Reading a nanobody interface edit by edit

The target is a phosphopantetheine attachment site protein from Kibdelosporangium aridum, possibly one domain of a longer chain. Carrier domains of this kind hold molecules under construction on a flexible phosphopantetheine arm.

Target sequence: MDSIEDAVVRIVTKEAQEYTGGPVTMDTELGSGGLGLSSLGLIRVLVCIEDELDADFDDEQVMSANIRTVRDIVSIARDCAGSLS

The binder is a nanobody, a single antibody domain that meets its target through loops called CDRs.

Starting design: QVQLQESGGGLVQAGGSLRLSCAASGSIDSSNPMGWYRQAPGKEREFVAGITSGGSTLYADSVKGRFTISRDNAKNTVYLQMNSLKPEDTAVYYCAVSENRRVTRRALLPELMAYWGQGTQVTVSS

Predicted structure:
């Protein structure tokens, strides 16, 4: 597991403090069917990741990405940290 | 415990200027961004301006070009210079400290701020 995946898993797990449904994986859903994150909770996760990676996520990319799972967050974080590639 | 104390509010005629100050005391991480927010009667609290310890700034579109945020890191104090004031700028102005390290629209949502001041009234007469 690379450092971006570790950071995302750690941050989503911290935000979902009341979640007790087992290990958090790349396929874990963020919303009511999974971690139970609210819209504000997702925003807090994104901001925490931006702080940790010293990066700015593009607002339109985030809004258009249909973020549903942990993997979706990791994909956005990798794009931001890996530059424009 | 952290305390934020706003000052400099008051009554001013349209077209006038005011300068707000916000001093932070207590155990505060001086690297955290600070910002100004306002709430008019019957409206939700809205972002006005934010600044990092490094001097990066973000402004709401409605105040850009008229308001200037600045910061004295040694005193842990932020200022808001408000020029060309309009009646729609009338509100209680609040100072706040961010939980985060960056000044972006997402990071400066009121719900993400760690500490709030008590507010200072600004009234702009027509």
């Amino acid at each position: 597991m690379d450092s971006i995946e570790d950071a995302v898993v750690r941050i989503v797990t911290k935000e979902a403090q009341e979640y007790t449904g087992g290990p958090v994986t790349m396929d874990t859903e963020l919303g009511s069917g999974g971690l139970g994150l609210s819209s504000l909770g997702l925003i807090r996760v994104l901001v925490c990741i931006e702080d940790e990676l010293d990066a700015d996520f593009d607002d339109e990319q985030v809004m258009s990405a249909n973020i549903r799972t942990v993997r979706d967050i990791v994909s956005i974080a990798r794009d931001c940290a890996g530059s424009l590639s | 415990q952290v305390q934020l104390q706003e000052s400099g509010g008051g009554l001013v005629q349209a077209g006038g200027s005011l300068r707000l100050s916000c001093a932070a005391s207590g155990s505060i991480d001086s690297s955290n961004p600070m910002g100004w927010y306002r709430q008019a009667p019957g409206k939700e609290r809205e972002f006005v301006a934010g600044i990092t310890s490094g001097g990066s700034t973000l402004y709401a579109d409605s105040v850009k070009g008229r308001f200037t945020i600045s910061r004295d890191n040694a005193k842990n104090t932020v200022y808001l210079q408000m020029n060309s004031l309009k009646p729609e700028d009338t509100a209680v102005y609040y100072c706040a400290v961010s939980e985060n390290r960056r000044v972006t629209r997402r990071a400066l949502l009121p719900e993400l701020m760690a500490y709030w001041g008590q507010g200072t009234q600004v009234t702009v007469s027509s």

Residues are numbered in plain sequence order along each chain, not by an antibody scheme. Structures and outcomes alike are computed, not measured: each edit is judged by how a structure-predicting model rates the interface.

The site has two characters. One stretch of helix offers the greasy side chains of L40, I43 and V47, with R44 beside them. Nearby lies a cluster of acids: E50, D51, D54, D56 and D59. The nanobody approaches with CDR3, which includes its residues 99 to 112. In the starting model, its N100 and A107 pack on V47, L109 packs on I43, and R102 and R106 form salt bridges with the acids.

In each round, edits are made to the working design. If the result outperforms it, the edits are kept; if not, they are dropped. Try to guess before reading each answer.

Round 1. What might E99R + T104S + A107V do in CDR3? E99 has no steady contact, T104 only grazes the target's D56, and A107 packs on V47. Result: the trio underperforms in silico, and the working design stays as it was. The model no longer places the binder with confidence, so no new contacts can be read. One possible reason is that valine, bulkier than alanine, fits poorly against V47, but the three edits are not separated.

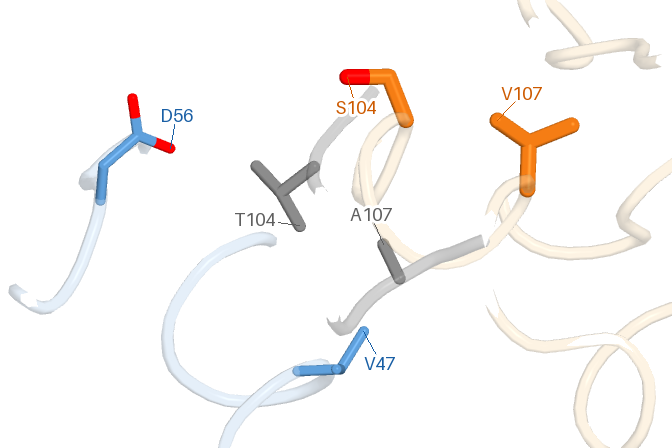
T104S and A107V near the target's V47 and D56, laid onto the earlier pose, with old side chains gray, new ones orange and target residues blue. Each close-up shows one of several predicted models, with close polar atoms joined by dashes; the text goes by what most predictions agree on, which may be fewer bonds.

Round 2. Can the interface spare an arginine? The edits are E99G + R102L + A107L. R102 packs on D54 and A55, forms salt bridges with D54 and D56, and its side chain hydrogen-bonds to the backbone of A55. A107 again sits on V47, and E99 touches nothing steadily. Result: the variant underperforms in silico and is dropped. Its pose is too uncertain to interpret. Leucine cannot form salt bridges, which probably contributes.

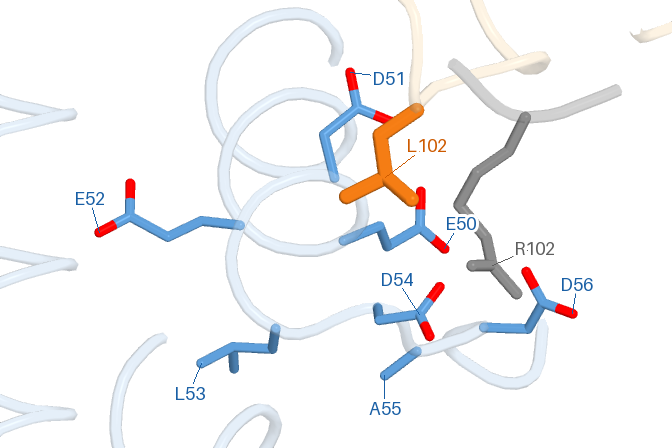
R102L among the target's D54, A55 and D56, laid onto the earlier pose.

Round 3. What if charges are rearranged with N32K + N100R + R101D? N32, in CDR1, has no steady contact. In CDR3, N100 packs on V47, while R101 hydrogen-bonds to D51 through its own backbone. Result: this set underperforms in silico, so the working design is unchanged. No dependable new pose emerges. D101 would put a negative charge close to the acidic D51, a plausible source of repulsion.

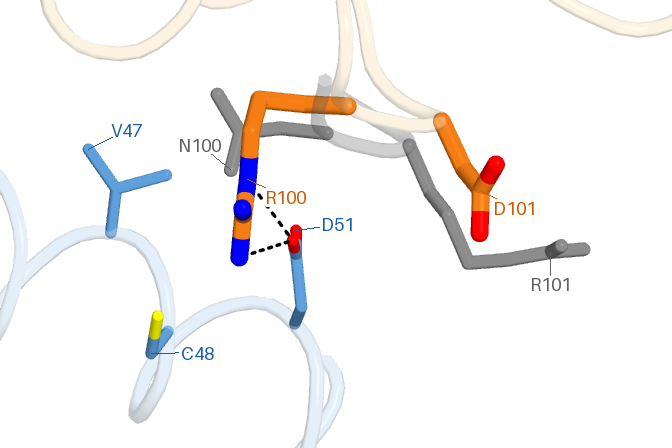
N100R and R101D near the target's V47, C48 and D51.

Round 4. Does a residue that touches nothing matter? L108M swaps one greasy CDR3 side chain for another, at a position with no steady target contact. Result: the edit outperforms the working design in silico and is carried forward. M108 still makes no steady contact, though R102 now packs on D51 as well. Any effect is presumably indirect, and the contacts explain little of it.

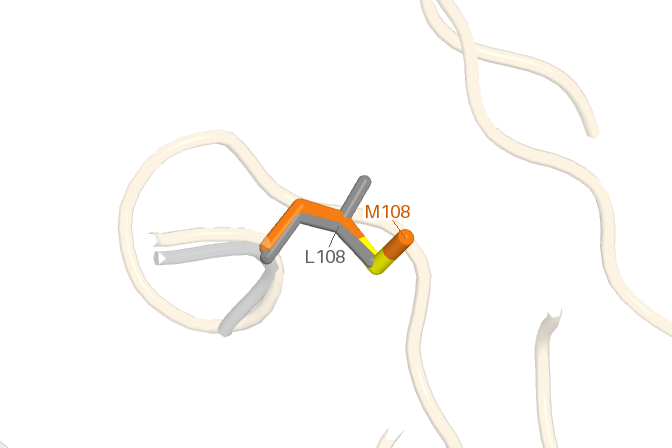
L108M in CDR3, with no target residue close enough to be drawn.

Round 5. Would a longer, more flexible side chain help at the greasy end? L112M changes a CDR3 residue that packs on R44. Result: it underperforms in silico, and L112 stays. Yet M112 packs on L40, I43 and R44, more of the target than before. The contacts do not explain the drop, a reminder that wider contact need not mean a better prediction.

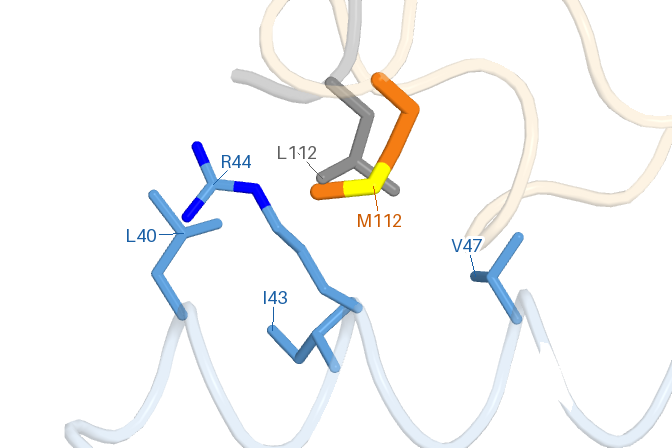
L112M beside the target's L40, I43, R44 and V47.

Round 6. How much polar change can CDR3 absorb? R101Y + R102N + L112D touches three contact points: the backbone bond from R101 to D51, the salt bridges from R102 to D54 and D56, and the packing of L112 on R44. Result: the combination underperforms by a wide margin in silico and is discarded. The binder's placement becomes unreliable. Asparagine carries no charge to replace arginine's, a likely part of the loss.

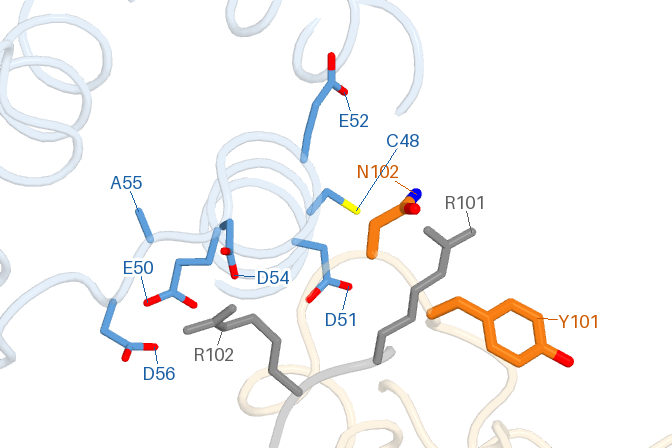
R101Y and R102N around the target's D51, D54 and D56, laid onto the earlier pose.

Round 7. Is lysine a fair stand-in for arginine? R102K comes with T104H + R106N. R102 holds D54 and D56; R106 packs on I43, L46 and V47 and forms salt bridges with E50 and D59; T104 lightly meets D56. Result: in silico, the variant falls far short of the working design, which stands. No trustworthy pose remains. N106 lacks the charge to pair with E50 and D59, so the test says little about lysine itself.

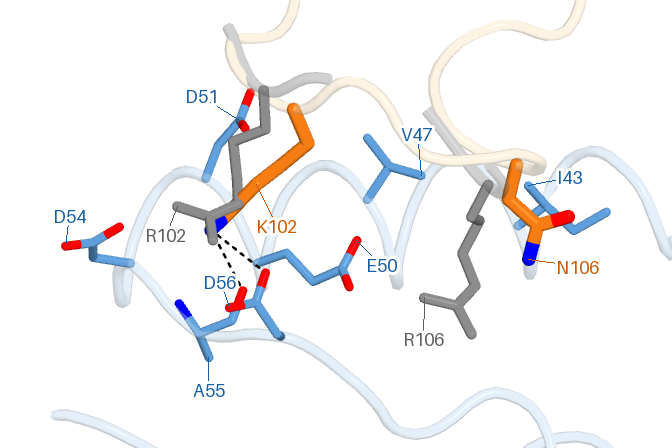
R102K and R106N near the target's V47, E50, D54 and D56.

Round 8. What if lysine goes to position 106 instead? The edits are R101T + R106K + A107V. R101 bonds to D51 through its backbone, R106 spans the greasy patch and two acids, and A107 packs on V47. Result: the trio underperforms in silico and is not kept. The binder adopts a different pose, in which K106 packs on V47 and forms a salt bridge with D51, while T101 and V107 have no steady contact. Lysine keeps the positive charge, but losing the other two contacts may cost more.

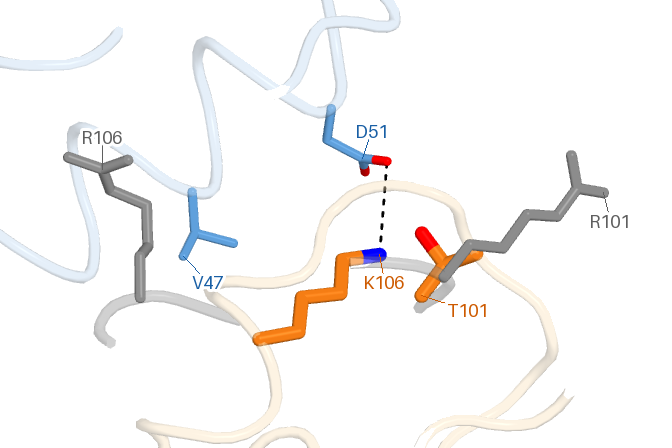
R101T and R106K near the target's V47 and D51, with the old binder laid onto the new pose.

Round 9. If R101 contributes only a backbone bond to D51, is its side chain replaceable? R101M tests that alone. Result: it underperforms by a wide margin in silico, so R101 remains. The pose loses its reliability. Methionine also has a backbone able to hydrogen-bond, so the listed contact does not explain the size of the fall.

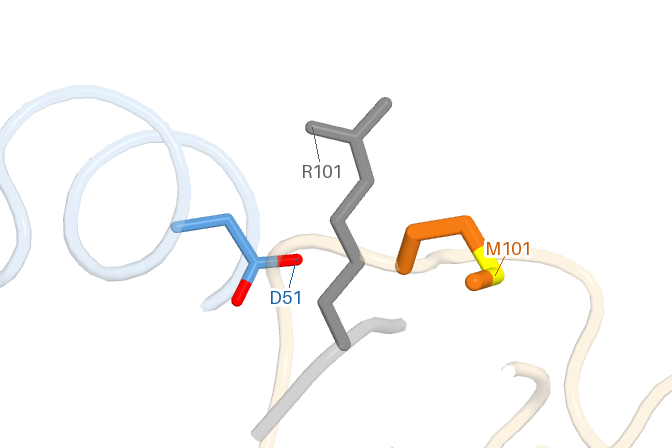
R101M beside the target's D51, laid onto the earlier pose.

Round 10. Can a polar but uncharged residue hold position 106? R102K + R106Q + L112F alters both acid-binding arginines and the leucine that packs on R44. Result: a large shortfall in silico, and all three edits are dropped. The model offers no firm placement. Glutamine cannot form the salt bridges R106 makes with E50 and D59, a probable factor among three.

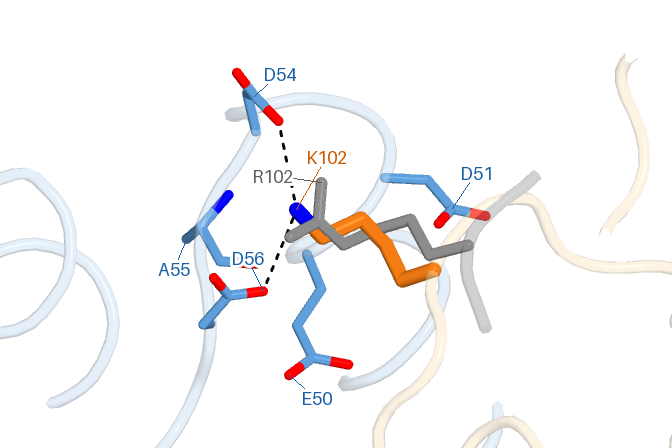
R102K near the target's E50, D51, D54, A55 and D56.

Round 11. What about N100H + R101T + T104I? N100 packs on V47, R101 gives the backbone bond to D51, and T104 just reaches D56. Result: the set underperforms heavily in silico, leaving the working design in place. Its contacts cannot be read with confidence. Isoleucine is greasy and offers nothing polar to D56, which may be one drawback.

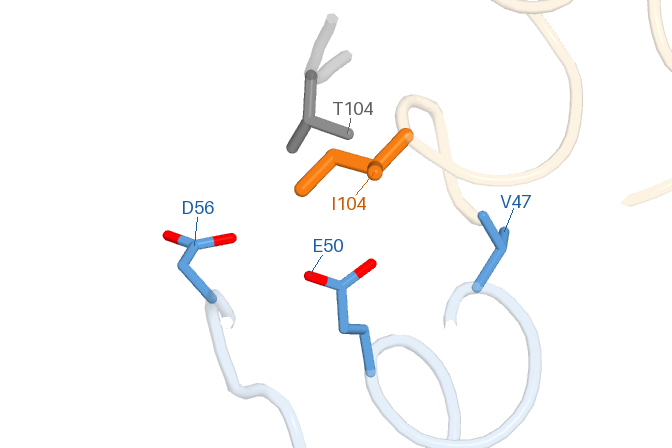
T104I near the target's V47, E50 and D56, laid onto the earlier pose.

Round 12. Does R101M behave differently in company? Here it joins T104N + E111A. R101 still bonds to D51 through its backbone, T104 has only its slight contact with D56, and E111 packs on L40. Result: the trio outperforms the working design in silico, and all three edits are carried forward. M101 keeps the backbone bond. N104 hydrogen-bonds to E50 and D56, and A111 still packs on L40 while its backbone bonds to R44. Asparagine's polar side chain plausibly suits the acids, but no single edit can claim the gain.

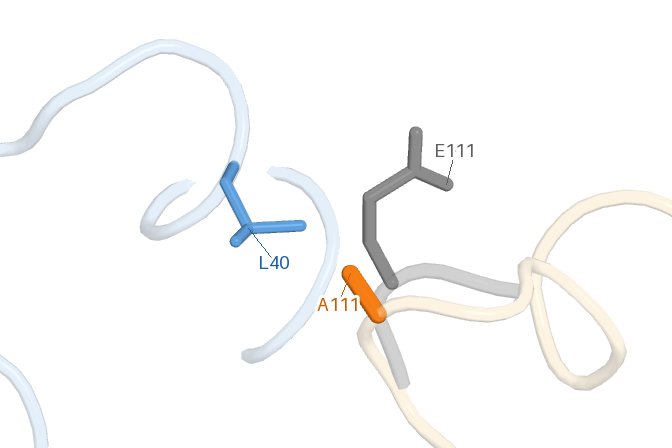
E111A beside the target's L40.

Round 13. How firmly are the polar contacts fixed? R102P + N104Q + R106Y changes three of them: R102 pairs with D54 and D56, N104 bonds to E50 and D56, and R106 pairs with E50 and D59. Result: the variant underperforms by a wide margin in silico and is rejected. No clear pose survives. Proline and tyrosine both remove a positive charge facing acids, which likely hurts.

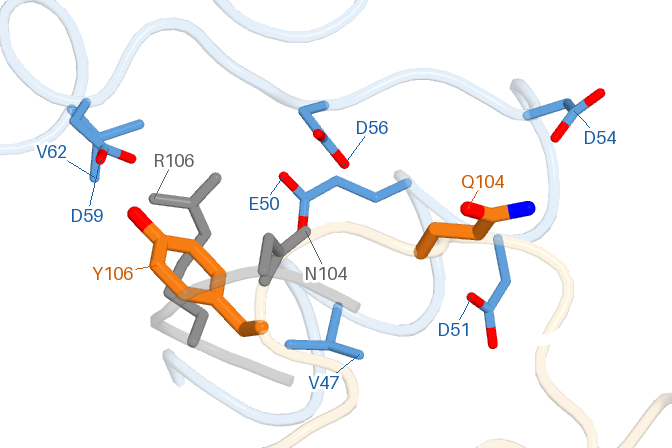
N104Q and R106Y among the target's E50, D56 and D59, laid onto the earlier pose.

Round 14. Would more positive charge please so acidic a site? N100R + N104K adds two charges, and L109M alters the leucine packing on I43. N100 packs on V47, and N104 bonds to E50 and D56. Result: it does far worse than the working design in silico, so nothing changes. The predicted placement is again unsure. The old contacts do not show why; opposite charge alone seems not to be enough.

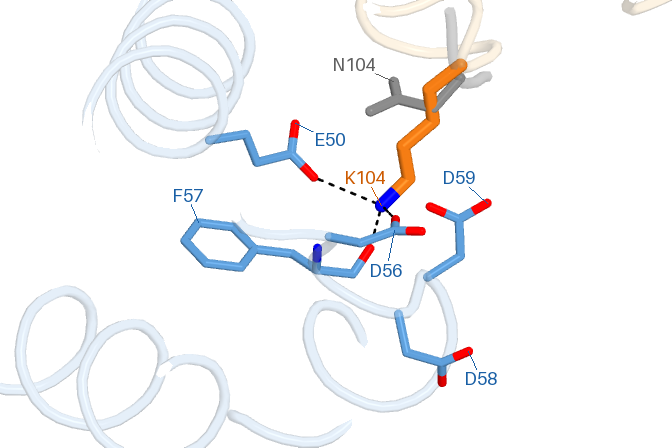
N104K near the target's E50, D56, F57, D58 and D59.

Round 15. Can two earlier ideas work on the current background? P33A + R106K + L112M combines a CDR1 residue without steady contact, the arginine that pairs with E50 and D59, and the leucine on R44. Result: the combination outperforms the working design in silico, and its edits are carried forward. K106 packs on I43, L46 and V47 and keeps the salt bridge with E50, but not the one with D59. M112 packs on L40, I43, R44 and V47. Methionine's greasy side chain may suit that strip, though the edits are not separated.

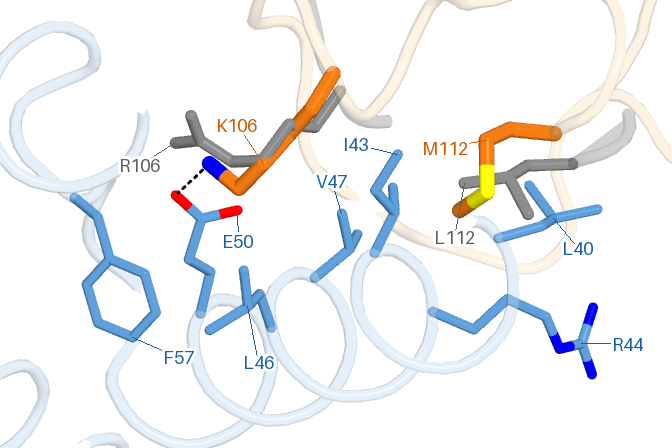
R106K and L112M along the target's L40, I43, R44, V47 and E50.

Round 16. What does one small change at N104 do? N104D keeps nearly the same size but adds a negative charge where N104 hydrogen-bonds to E50 and D56. Result: alone, it underperforms by a wide margin in silico, and N104 stays. The pose is no longer dependable. Repulsion between D104 and the neighboring acids is the likely reason.

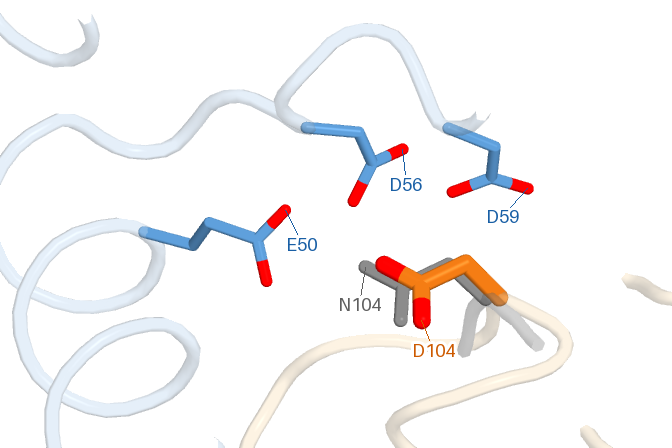
N104D facing the target's E50, D56 and D59, laid onto the earlier pose.

Round 17. Can CDR3 be trimmed? R105M + A107G + A111G affects the arginine packing on D59 and the alanines on V47 and L40. Result: the trimmed variant lands far below the working design in silico and is set aside. Its placement cannot be trusted. Glycine has no side chain to cover the greasy surface, one possible cause.

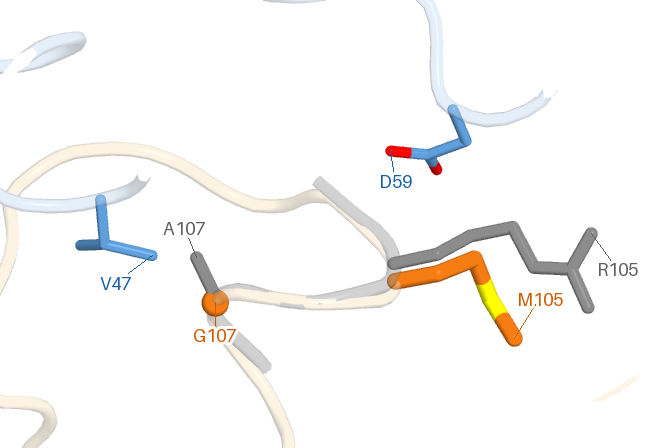
R105M and A107G near the target's V47 and D59.

Round 18. What if the acid-facing contacts are stripped away with R102G + N104A + K106F? R102 pairs with D54 and D56, N104 bonds to E50 and D56, and K106 pairs with E50. Result: the set underperforms by a wide margin in silico, and the working design is unchanged. The model finds no convincing pose. None of the new side chains can replace the lost charge pairs, which probably matters.

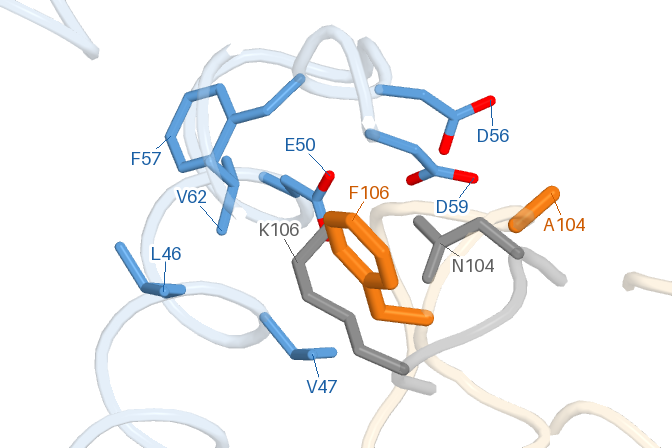
N104A and K106F near the target's V47, E50, D56 and D59, laid onto the earlier pose.

The overall best is therefore the design from round 15, which outperforms the starting design by a wide margin in silico. It carries P33A, R101M, T104N, R106K, L108M, E111A and L112M.

Final design: QVQLQESGGGLVQAGGSLRLSCAASGSIDSSNAMGWYRQAPGKEREFVAGITSGGSTLYADSVKGRFTISRDNAKNTVYLQMNSLKPEDTAVYYCAVSENMRVNRKAMLPAMMAYWGQGTQVTVSS

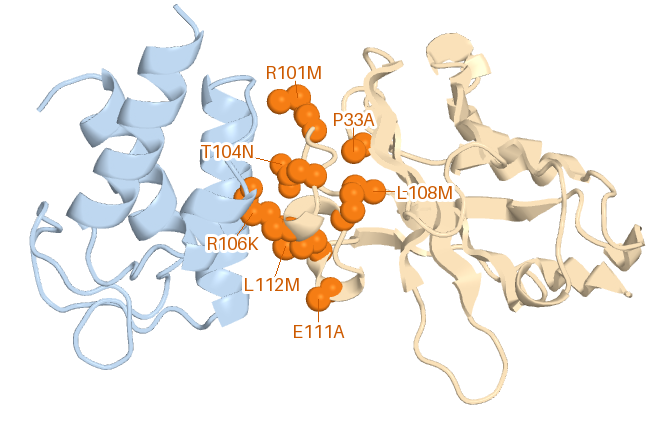
The whole final complex, with the target pale blue, the binder pale orange and the side chains that differ from the start shown as orange spheres.

What this target wants from a binder

The predictions favor a CDR3 that answers both halves of the site. Facing the acids, position 102 favors arginine: leucine, asparagine, lysine, proline and glycine all appear in losing sets, though never alone. Position 106 favors a positive charge. Arginine and lysine both serve in working designs, while asparagine, glutamine, tyrosine and phenylalanine appear only in losing sets.

Position 104 favors asparagine, a neutral polar residue that can bond to E50 and D56. An acid there is the clearest thing to avoid, because N104D is tested alone. Adding positive charge is no shortcut either, since N100R and N104K occur only in losing sets.

On the greasy strip, small alanines at 107 and 111 and methionine at 112 belong to the best design. Valine, leucine and glycine at 107 all come in losing groups. Context matters too: R101M and L112M each lose alone, yet each belongs to a later winning set. A single failed test does not close a position for good, and whether any of these designs really binds remains unknown.